# Shaping a nanobody against a condensin subunit domain

The target was a condensin complex subunit 1 C-terminal domain-containing protein from Percomorphaceae. The site was a largely helical surface, with hydrophobic side chains bordered by polar and charged ones.

Target sequence: MNEKGAQNLNEELMVKHLHTLGVVSLHCPAEVGKRTVLLVESLLTVHSDKLAECPEELPALLSLSQFKENSLPCRVKAHAVITLGKLCLQHEELVQKYLPVFARELEVGTEVAVRNNLVVIMCDLCVRYTTIVDHYIPNISACLRDNEAVIREQTLIMLTNLLQVGIVL

Starting nanobody (VHH): EVQLVESGGGLVQPGGSLRLSCAASGYIFSILMTGWYRQAPGKGREFVAAISSDGDTLYADSVKGRFTISRDNSKNTVYLQMNSLRAEDTAVYYCAALVLVSGLSIYWGQGTQVTVSS

This is the structural model for those sequences.
Amino acid sequence: MNEKGAQNLNEELMVKHLHTLGVVSLHCPAEVGKRTVLLVESLLTVHSDKLAECPEELPALLSLSQFKENSLPCRVKAHAVITLGKLCLQHEELVQKYLPVFARELEVGTEVAVRNNLVVIMCDLCVRYTTIVDHYIPNISACLRDNEAVIREQTLIMLTNLLQVGIVL
Amino acid sequence: EVQLVESGGGLVQPGGSLRLSCAASGYIFSILMTGWYRQAPGKGREFVAAISSDGDTLYADSVKGRFTISRDNSKNTVYLQMNSLRAEDTAVYYCAALVLVSGLSIYWGQGTQVTVSS
């Protein structure tokens, strides 16, 4: 029997570790190894049975066009998105790989917390990787019409801030 | 290409009301959002309220319940009804329009002064 309380404890531990990893990746990017990056990616992009079966082929298996459907708690997914976004800030190759995935998830994702974090991360990436992210400005701007007011407000504030500081979009 | 003209500012007593207007002209069919920002002396520009082309509204927490944004599409004009004004509402109020054509742009009005004397 799978206890909801035991899963809740695991959720809080995962969130704490994801938060710590995000902070480390921003302040000490050399401390974050390739295996850690791939683990964070796997929470969102790869079926866990493939990851466990062929760990040495992990990079070849991480090829997805959107986030995977899974039973991960929404809070864990939301934190994993932020952590992956912070990793992208330090690694341009991840930006190239994951921006299409982020844009797709903004369009079709069902979880408000995940969409909100994607707006924040994509706008942050726009500051550092403007020429890559500007191709996705229509996808971000579509969030001005999101069903949830919190996402519409977040999107408006983030886009206005980018334009005020002179980021050409 | 988009011009915004604000009007309706002035001096008002605490607890009073003002209605600001923002008339848009030029290349207006691509406006996604029109909104109001304000800037008090010595402070940065802060979001107040916005309305989308579809009529959805957004408000900063500091003005919810006191300010109402609305639009008149026949006049291409957005209104900010400001009720229950407080000294901390004193600022220059700027109309802004977020426009998407081939790229994303923001256009600003010249601003209108609102002063709430205490």

Numbering runs sequentially along each chain and follows no antibody scheme. All structures were computed, as was every verdict on whether a substitution helped, hurt or left binding alone; nothing was measured.

In the starting model, the binder's CDR1 lay against target L144 and L156, CDR2 met the stretch from R145 to E153, and CDR3 reached I137, L159, L163 and L169. Each design was built on the current lead, initially this nanobody, and replaced it only by outperforming it.

## CDR2 and the charged edge of the site

L58D was predicted to diminish binding sharply. Binder L58, in CDR2, had rested against target A149, R152 and E153, whereas the variant could not be placed reliably. Aspartate probably gave up nonpolar contact while bringing a negative charge near E153.

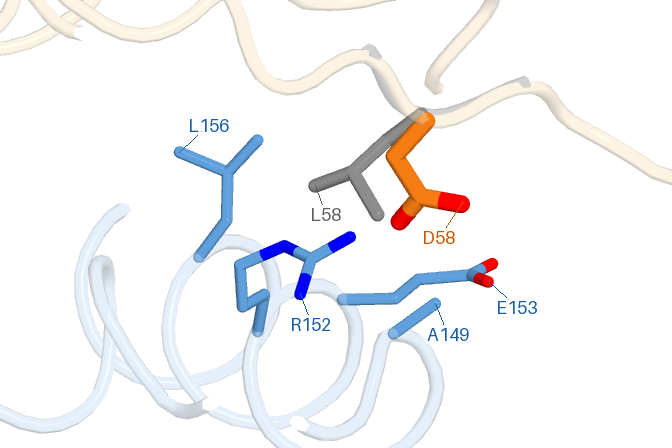
L58D laid onto the earlier pose, with the old side chain gray, the new one orange and target A149, R152, E153 and L156 blue. The close-ups each come from a single predicted structure, whose polar contacts are dashed; a bond that most other predictions lack is treated as absent in the text.

L58G/L100V underperformed by a wide margin in silico. Glycine removed the side chain at 58, valine shortened a CDR3 residue that had only grazed target S141, and no dependable pose emerged. Lost packing at 58 was plausible, but the two effects could not be separated.

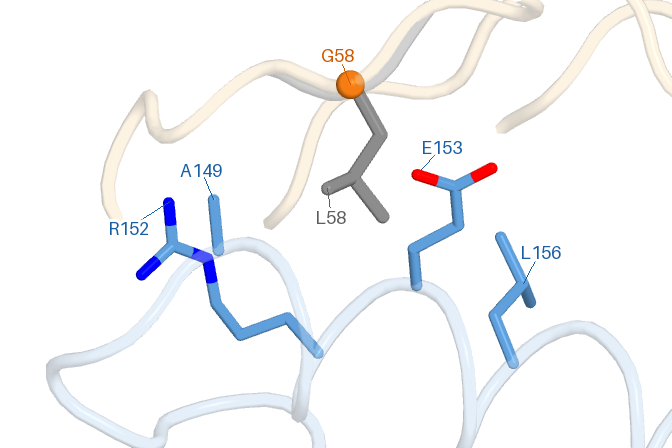
L58G superimposed on the earlier pose, beside target A149, R152, E153 and L156.

## CDR1 and target L144

F29S/M33A was expected to reduce affinity greatly. In CDR1, F29 had made no lasting target contact, while M33 had lain against target L144 and L156. The variant's position was uncertain, though alanine may have been too short to reach those leucines.

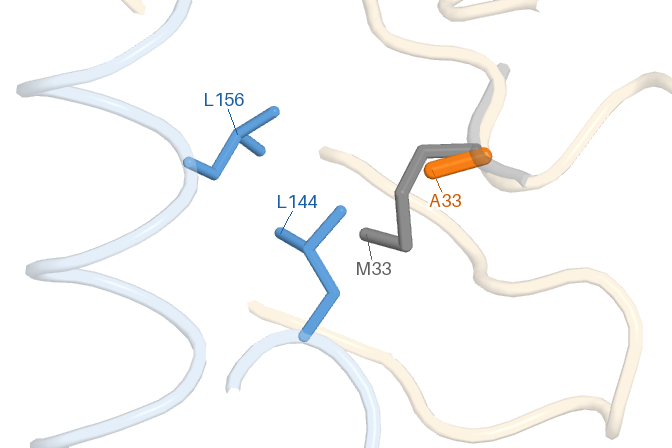
M33A laid onto the earlier pose, with target L144 and L156.

L32S also underperformed badly in silico. Binder L32 had leaned on target L144, and with serine the model found no convincing arrangement. A small hydroxyl-bearing side chain was probably a poor replacement in a leucine-to-leucine contact.

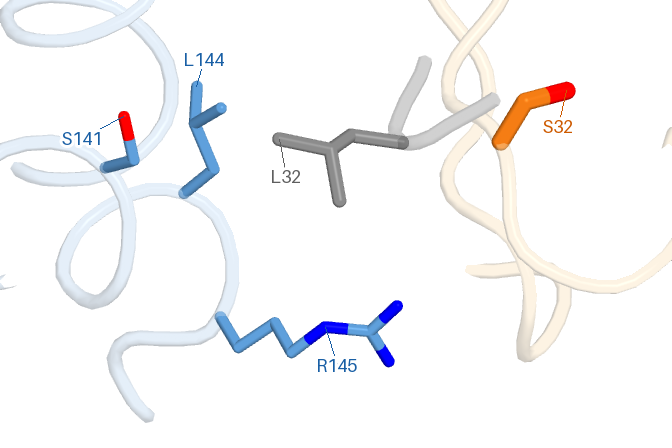
L32S overlaid on the earlier pose, near target S141, L144 and R145.

## Along CDR2 and CDR3

L100I/S105T was predicted to diminish binding. These CDR3 positions had only brushed target S141 and L163, respectively. Both new residues branch close to the backbone and may have constrained the loop, but without a reliable pose the contacts offered no explanation.

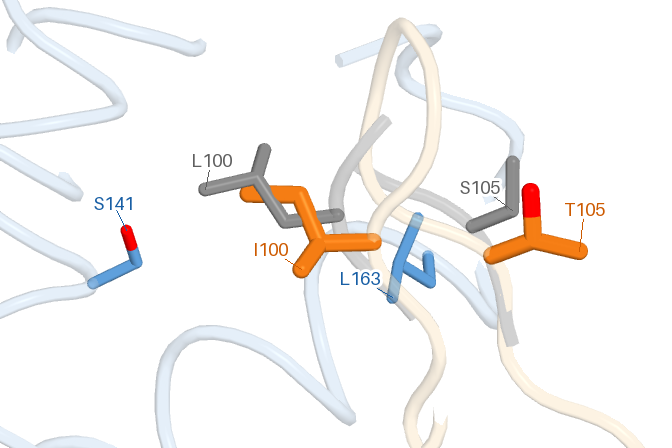
L100I and S105T with target S141 and L163.

For S53Q/L58K, a large reduction in affinity was expected. Binder S53 had hydrogen-bonded to target R145, and L58 had touched A149, R152 and E153. The variant had no trustworthy placement; glutamine may have been too long for that hydrogen bond, and lysine may have been repelled by R152.

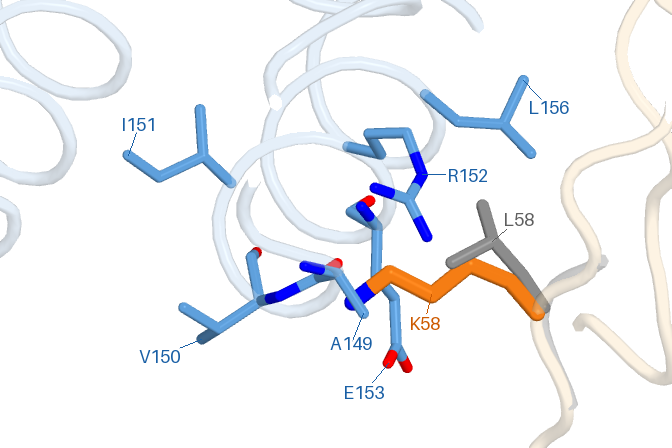
L58K laid onto the earlier pose, with target A149, V150, I151, R152, E153 and L156.

L58Q/S105M underperformed severely in silico. It put a polar amide where binder L58 had packed and a longer side chain where S105 had skimmed target L163. The binding geometry was unresolved, and either substitution could have been responsible.

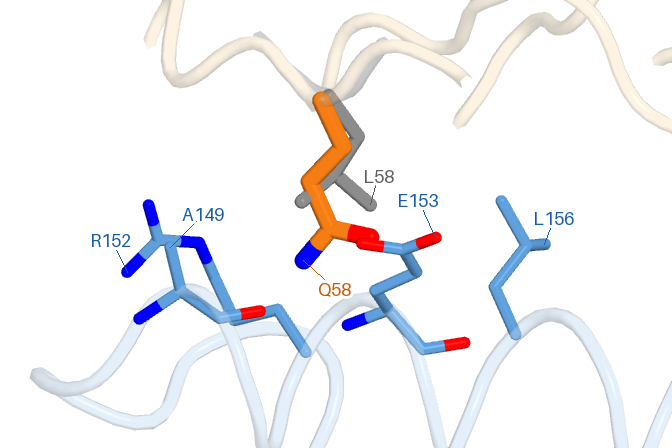
L58Q superimposed on the earlier pose, near target A149, R152, E153 and L156.

L58Y alone was predicted to diminish binding steeply. Leucine's fit against target A149, R152 and E153 gave way to an uncertain pose. Since both a large aromatic ring and a small acid fared poorly here, the position seemed to suit a medium-sized aliphatic side chain.

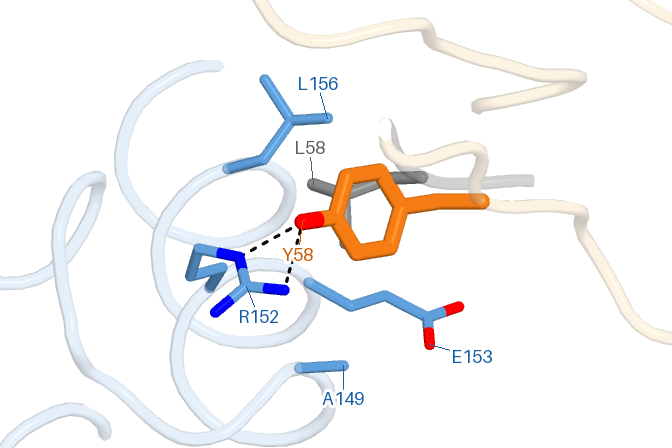
L58Y with target A149, R152, E153 and L156.

A50R/G103L was expected to reduce affinity substantially. A50 in CDR2 had lightly touched target L156, as G103 in CDR3 had touched L169. Both substitutions added bulk, and arginine brought charge near a leucine. Crowding was possible, although no credible pose was available to confirm it.

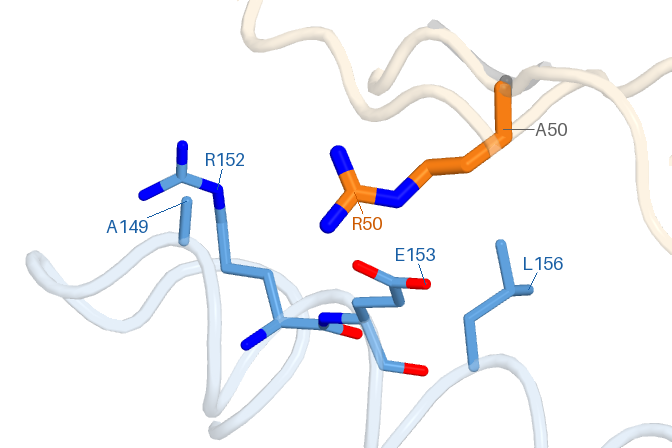
A50R overlaid on the earlier pose, with target A149, R152, E153 and L156.

In silico, D56N/L100I greatly underperformed the current lead. Binder D56 had been at the fringe of target R152, and L100 at the fringe of S141; the variant could not be positioned with confidence. Neutralizing D56 may have weakened an attraction to R152, but neither substitution was tried alone.

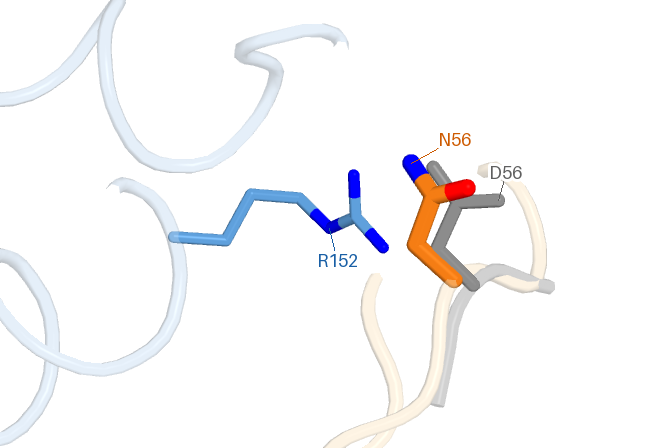
D56N laid onto the earlier pose, beside target R152.

## Around target L156, L169 and R152

A steep drop in binding was predicted for M33A/L100S. Alanine cut back the side chain that had reached target L144 and L156, serine replaced a leucine near S141, and the pose was poorly defined. Both designs containing M33A fared badly, which suggested a need for bulk at 33 without isolating it.

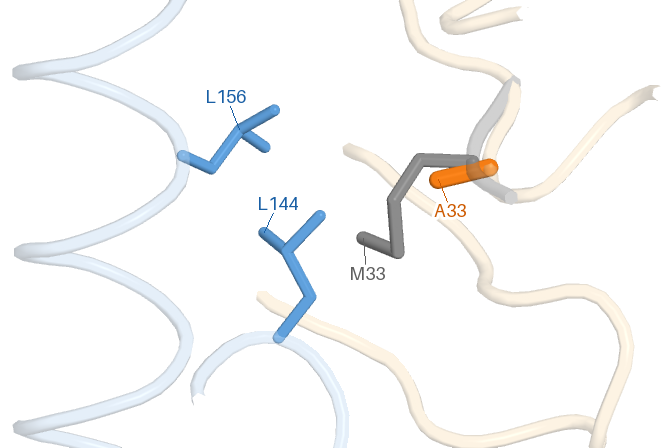
M33A superimposed on the earlier pose, near target L144 and L156.

G103L by itself was expected to reduce affinity markedly, so it needed no help from A50R to do harm. Binder G103 had made only glancing contact with target L169, and the variant lacked a dependable pose. The loop may have required glycine's small size or backbone freedom.

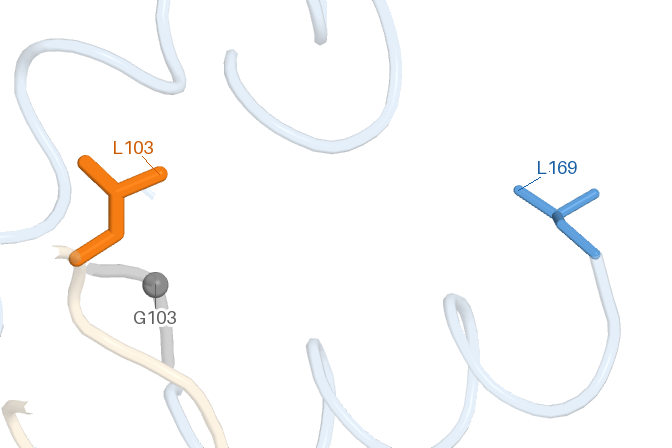
G103L with target L169.

D56E underperformed in silico. The longer acid packed against target R152 and formed a salt bridge with it, where aspartate had hardly made contact. The backbone of binder T57 also hydrogen-bonded to R152, while binder D54 and L98 gained packing against target R145 and L156, respectively.

However, binder S53 lost its hydrogen bond to target R145, I106 parted from T160, and W108 from Q164. Those losses may have outweighed the gains, a reminder to judge a new salt bridge alongside the rest of the interface.

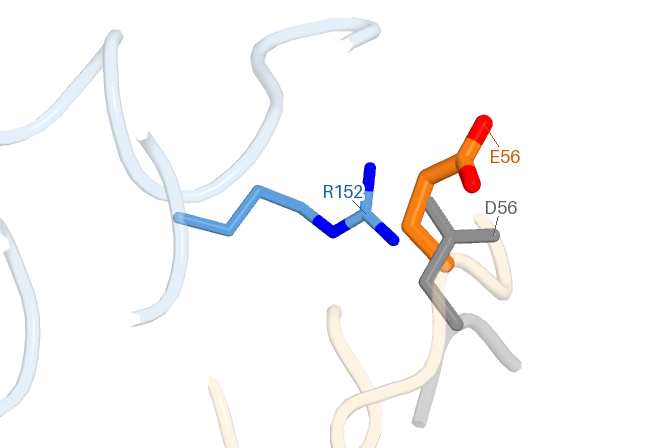
D56E with target R152.

## CDR1 and the helical face

L32G was predicted to diminish binding drastically, leaving the starting nanobody as the current lead. Glycine removed the side chain that had met target L144, and no reliable pose remained. Together with L32S, this suggested that binder position 32 needed nonpolar bulk.

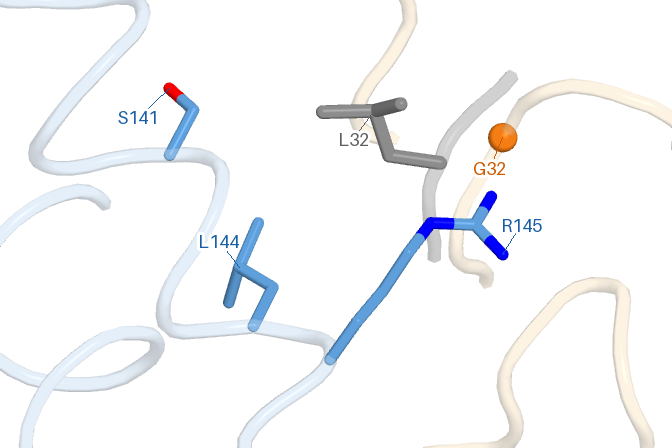
L32G laid onto the earlier pose, with target S141, L144 and R145.

F29S/M33I was expected to enhance affinity and became the current lead. Binder position 29 still had no persistent target contact. I33 packed against target L156 and L159, where methionine had met L144 and L156, and the pose shifted. Binder L32 moved from target L144 to S141. Framework Y37 traded packing on target T160 for L163, and its hydrogen bond moved to the T160 backbone.

Unlike alanine, isoleucine retained substantial hydrophobic bulk, and its branched shape may have fitted better among the leucines. A contribution from F29S could not be excluded.

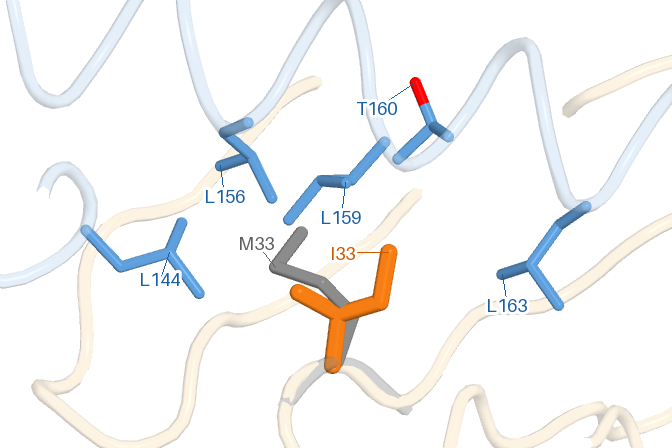
M33I with the old binder laid onto the new pose, showing target L144, L156, L159, T160 and L163.

L32I/A97I left predicted binding about the same and was not carried forward. I32 kept the contact with target S141, and I97 in CDR3 only grazed L163, as alanine had. Binder S52 gained contact with target L144, while L104 exchanged its backbone hydrogen bond to L169 for one to D134. The result was consistent with position 32 accepting another aliphatic residue of similar size.

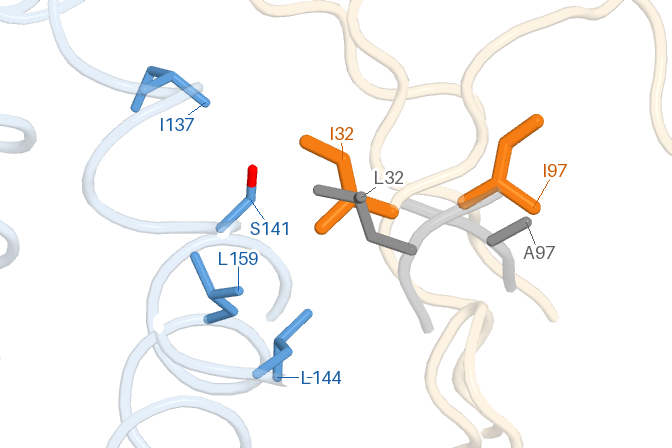
L32I and A97I with target I137, S141, L144 and L159.

## CDR3 and the loop at target G166

I106A was predicted to boost binding and joined F29S/M33I in the current lead. Binder I106 had contacted target L163, G166 and I167, whereas alanine touched only G166. Lost contacts alone did not explain the gain, but the smaller side chain may have let neighbouring binder residues settle closer to the helix.

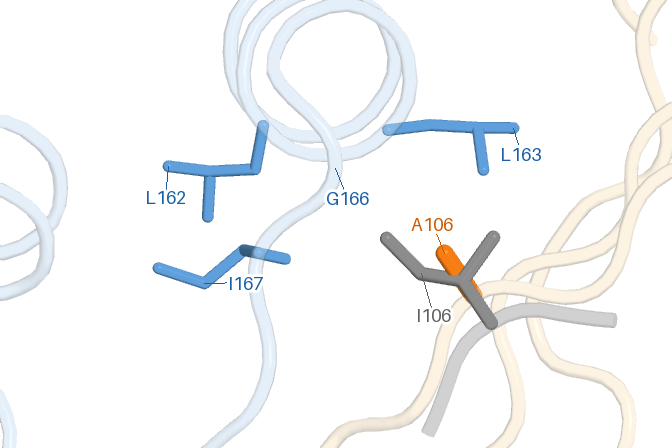
I106A with target L162, L163, G166 and I167.

## The assembled interface

The best design overall carried F29S/M33I/I106A. It far outperformed the starting nanobody in silico, and its interface was predicted with moderate confidence.

Final sequence: EVQLVESGGGLVQPGGSLRLSCAASGYISSILITGWYRQAPGKGREFVAAISSDGDTLYADSVKGRFTISRDNSKNTVYLQMNSLRAEDTAVYYCAALVLVSGLSAYWGQGTQVTVSS

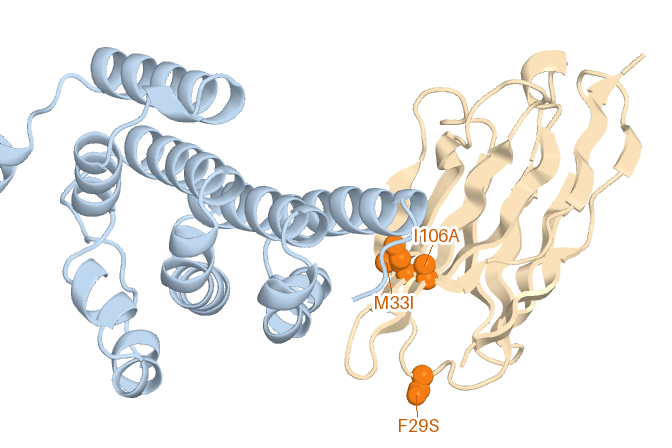
The final complex, with the target pale blue, the binder pale orange and side chains that differ from the start as orange spheres.

The predictions favored hydrophobic coverage of the target's helical face. Binder I33 ended up against target L144, L156, L159, T160 and L163, with Y37, A96, L98 and W108 also gathered around L163. Binder L100 covered target I137 and P138, while L104 met I137, I167 and L169. Polar contacts completed the interface: binder D56 formed a salt bridge with target R152, and hydrogen bonds involving backbone atoms linked binder Y37, R45 and L104 to target T160, Q164 and L169, respectively.

Among the binder residues tried, the predictions favored leucine or isoleucine at 32, isoleucine at 33 (tested only with S29), aspartate at 56, leucine at 58, glycine at 103 and a small alanine at 106. They argued against shrinking 32, lengthening the acid at 56, putting aspartate or tyrosine at 58, or placing leucine at 103. Alanine at 33 and the other replacements at 58 also looked worth avoiding, although that evidence came only from paired substitutions.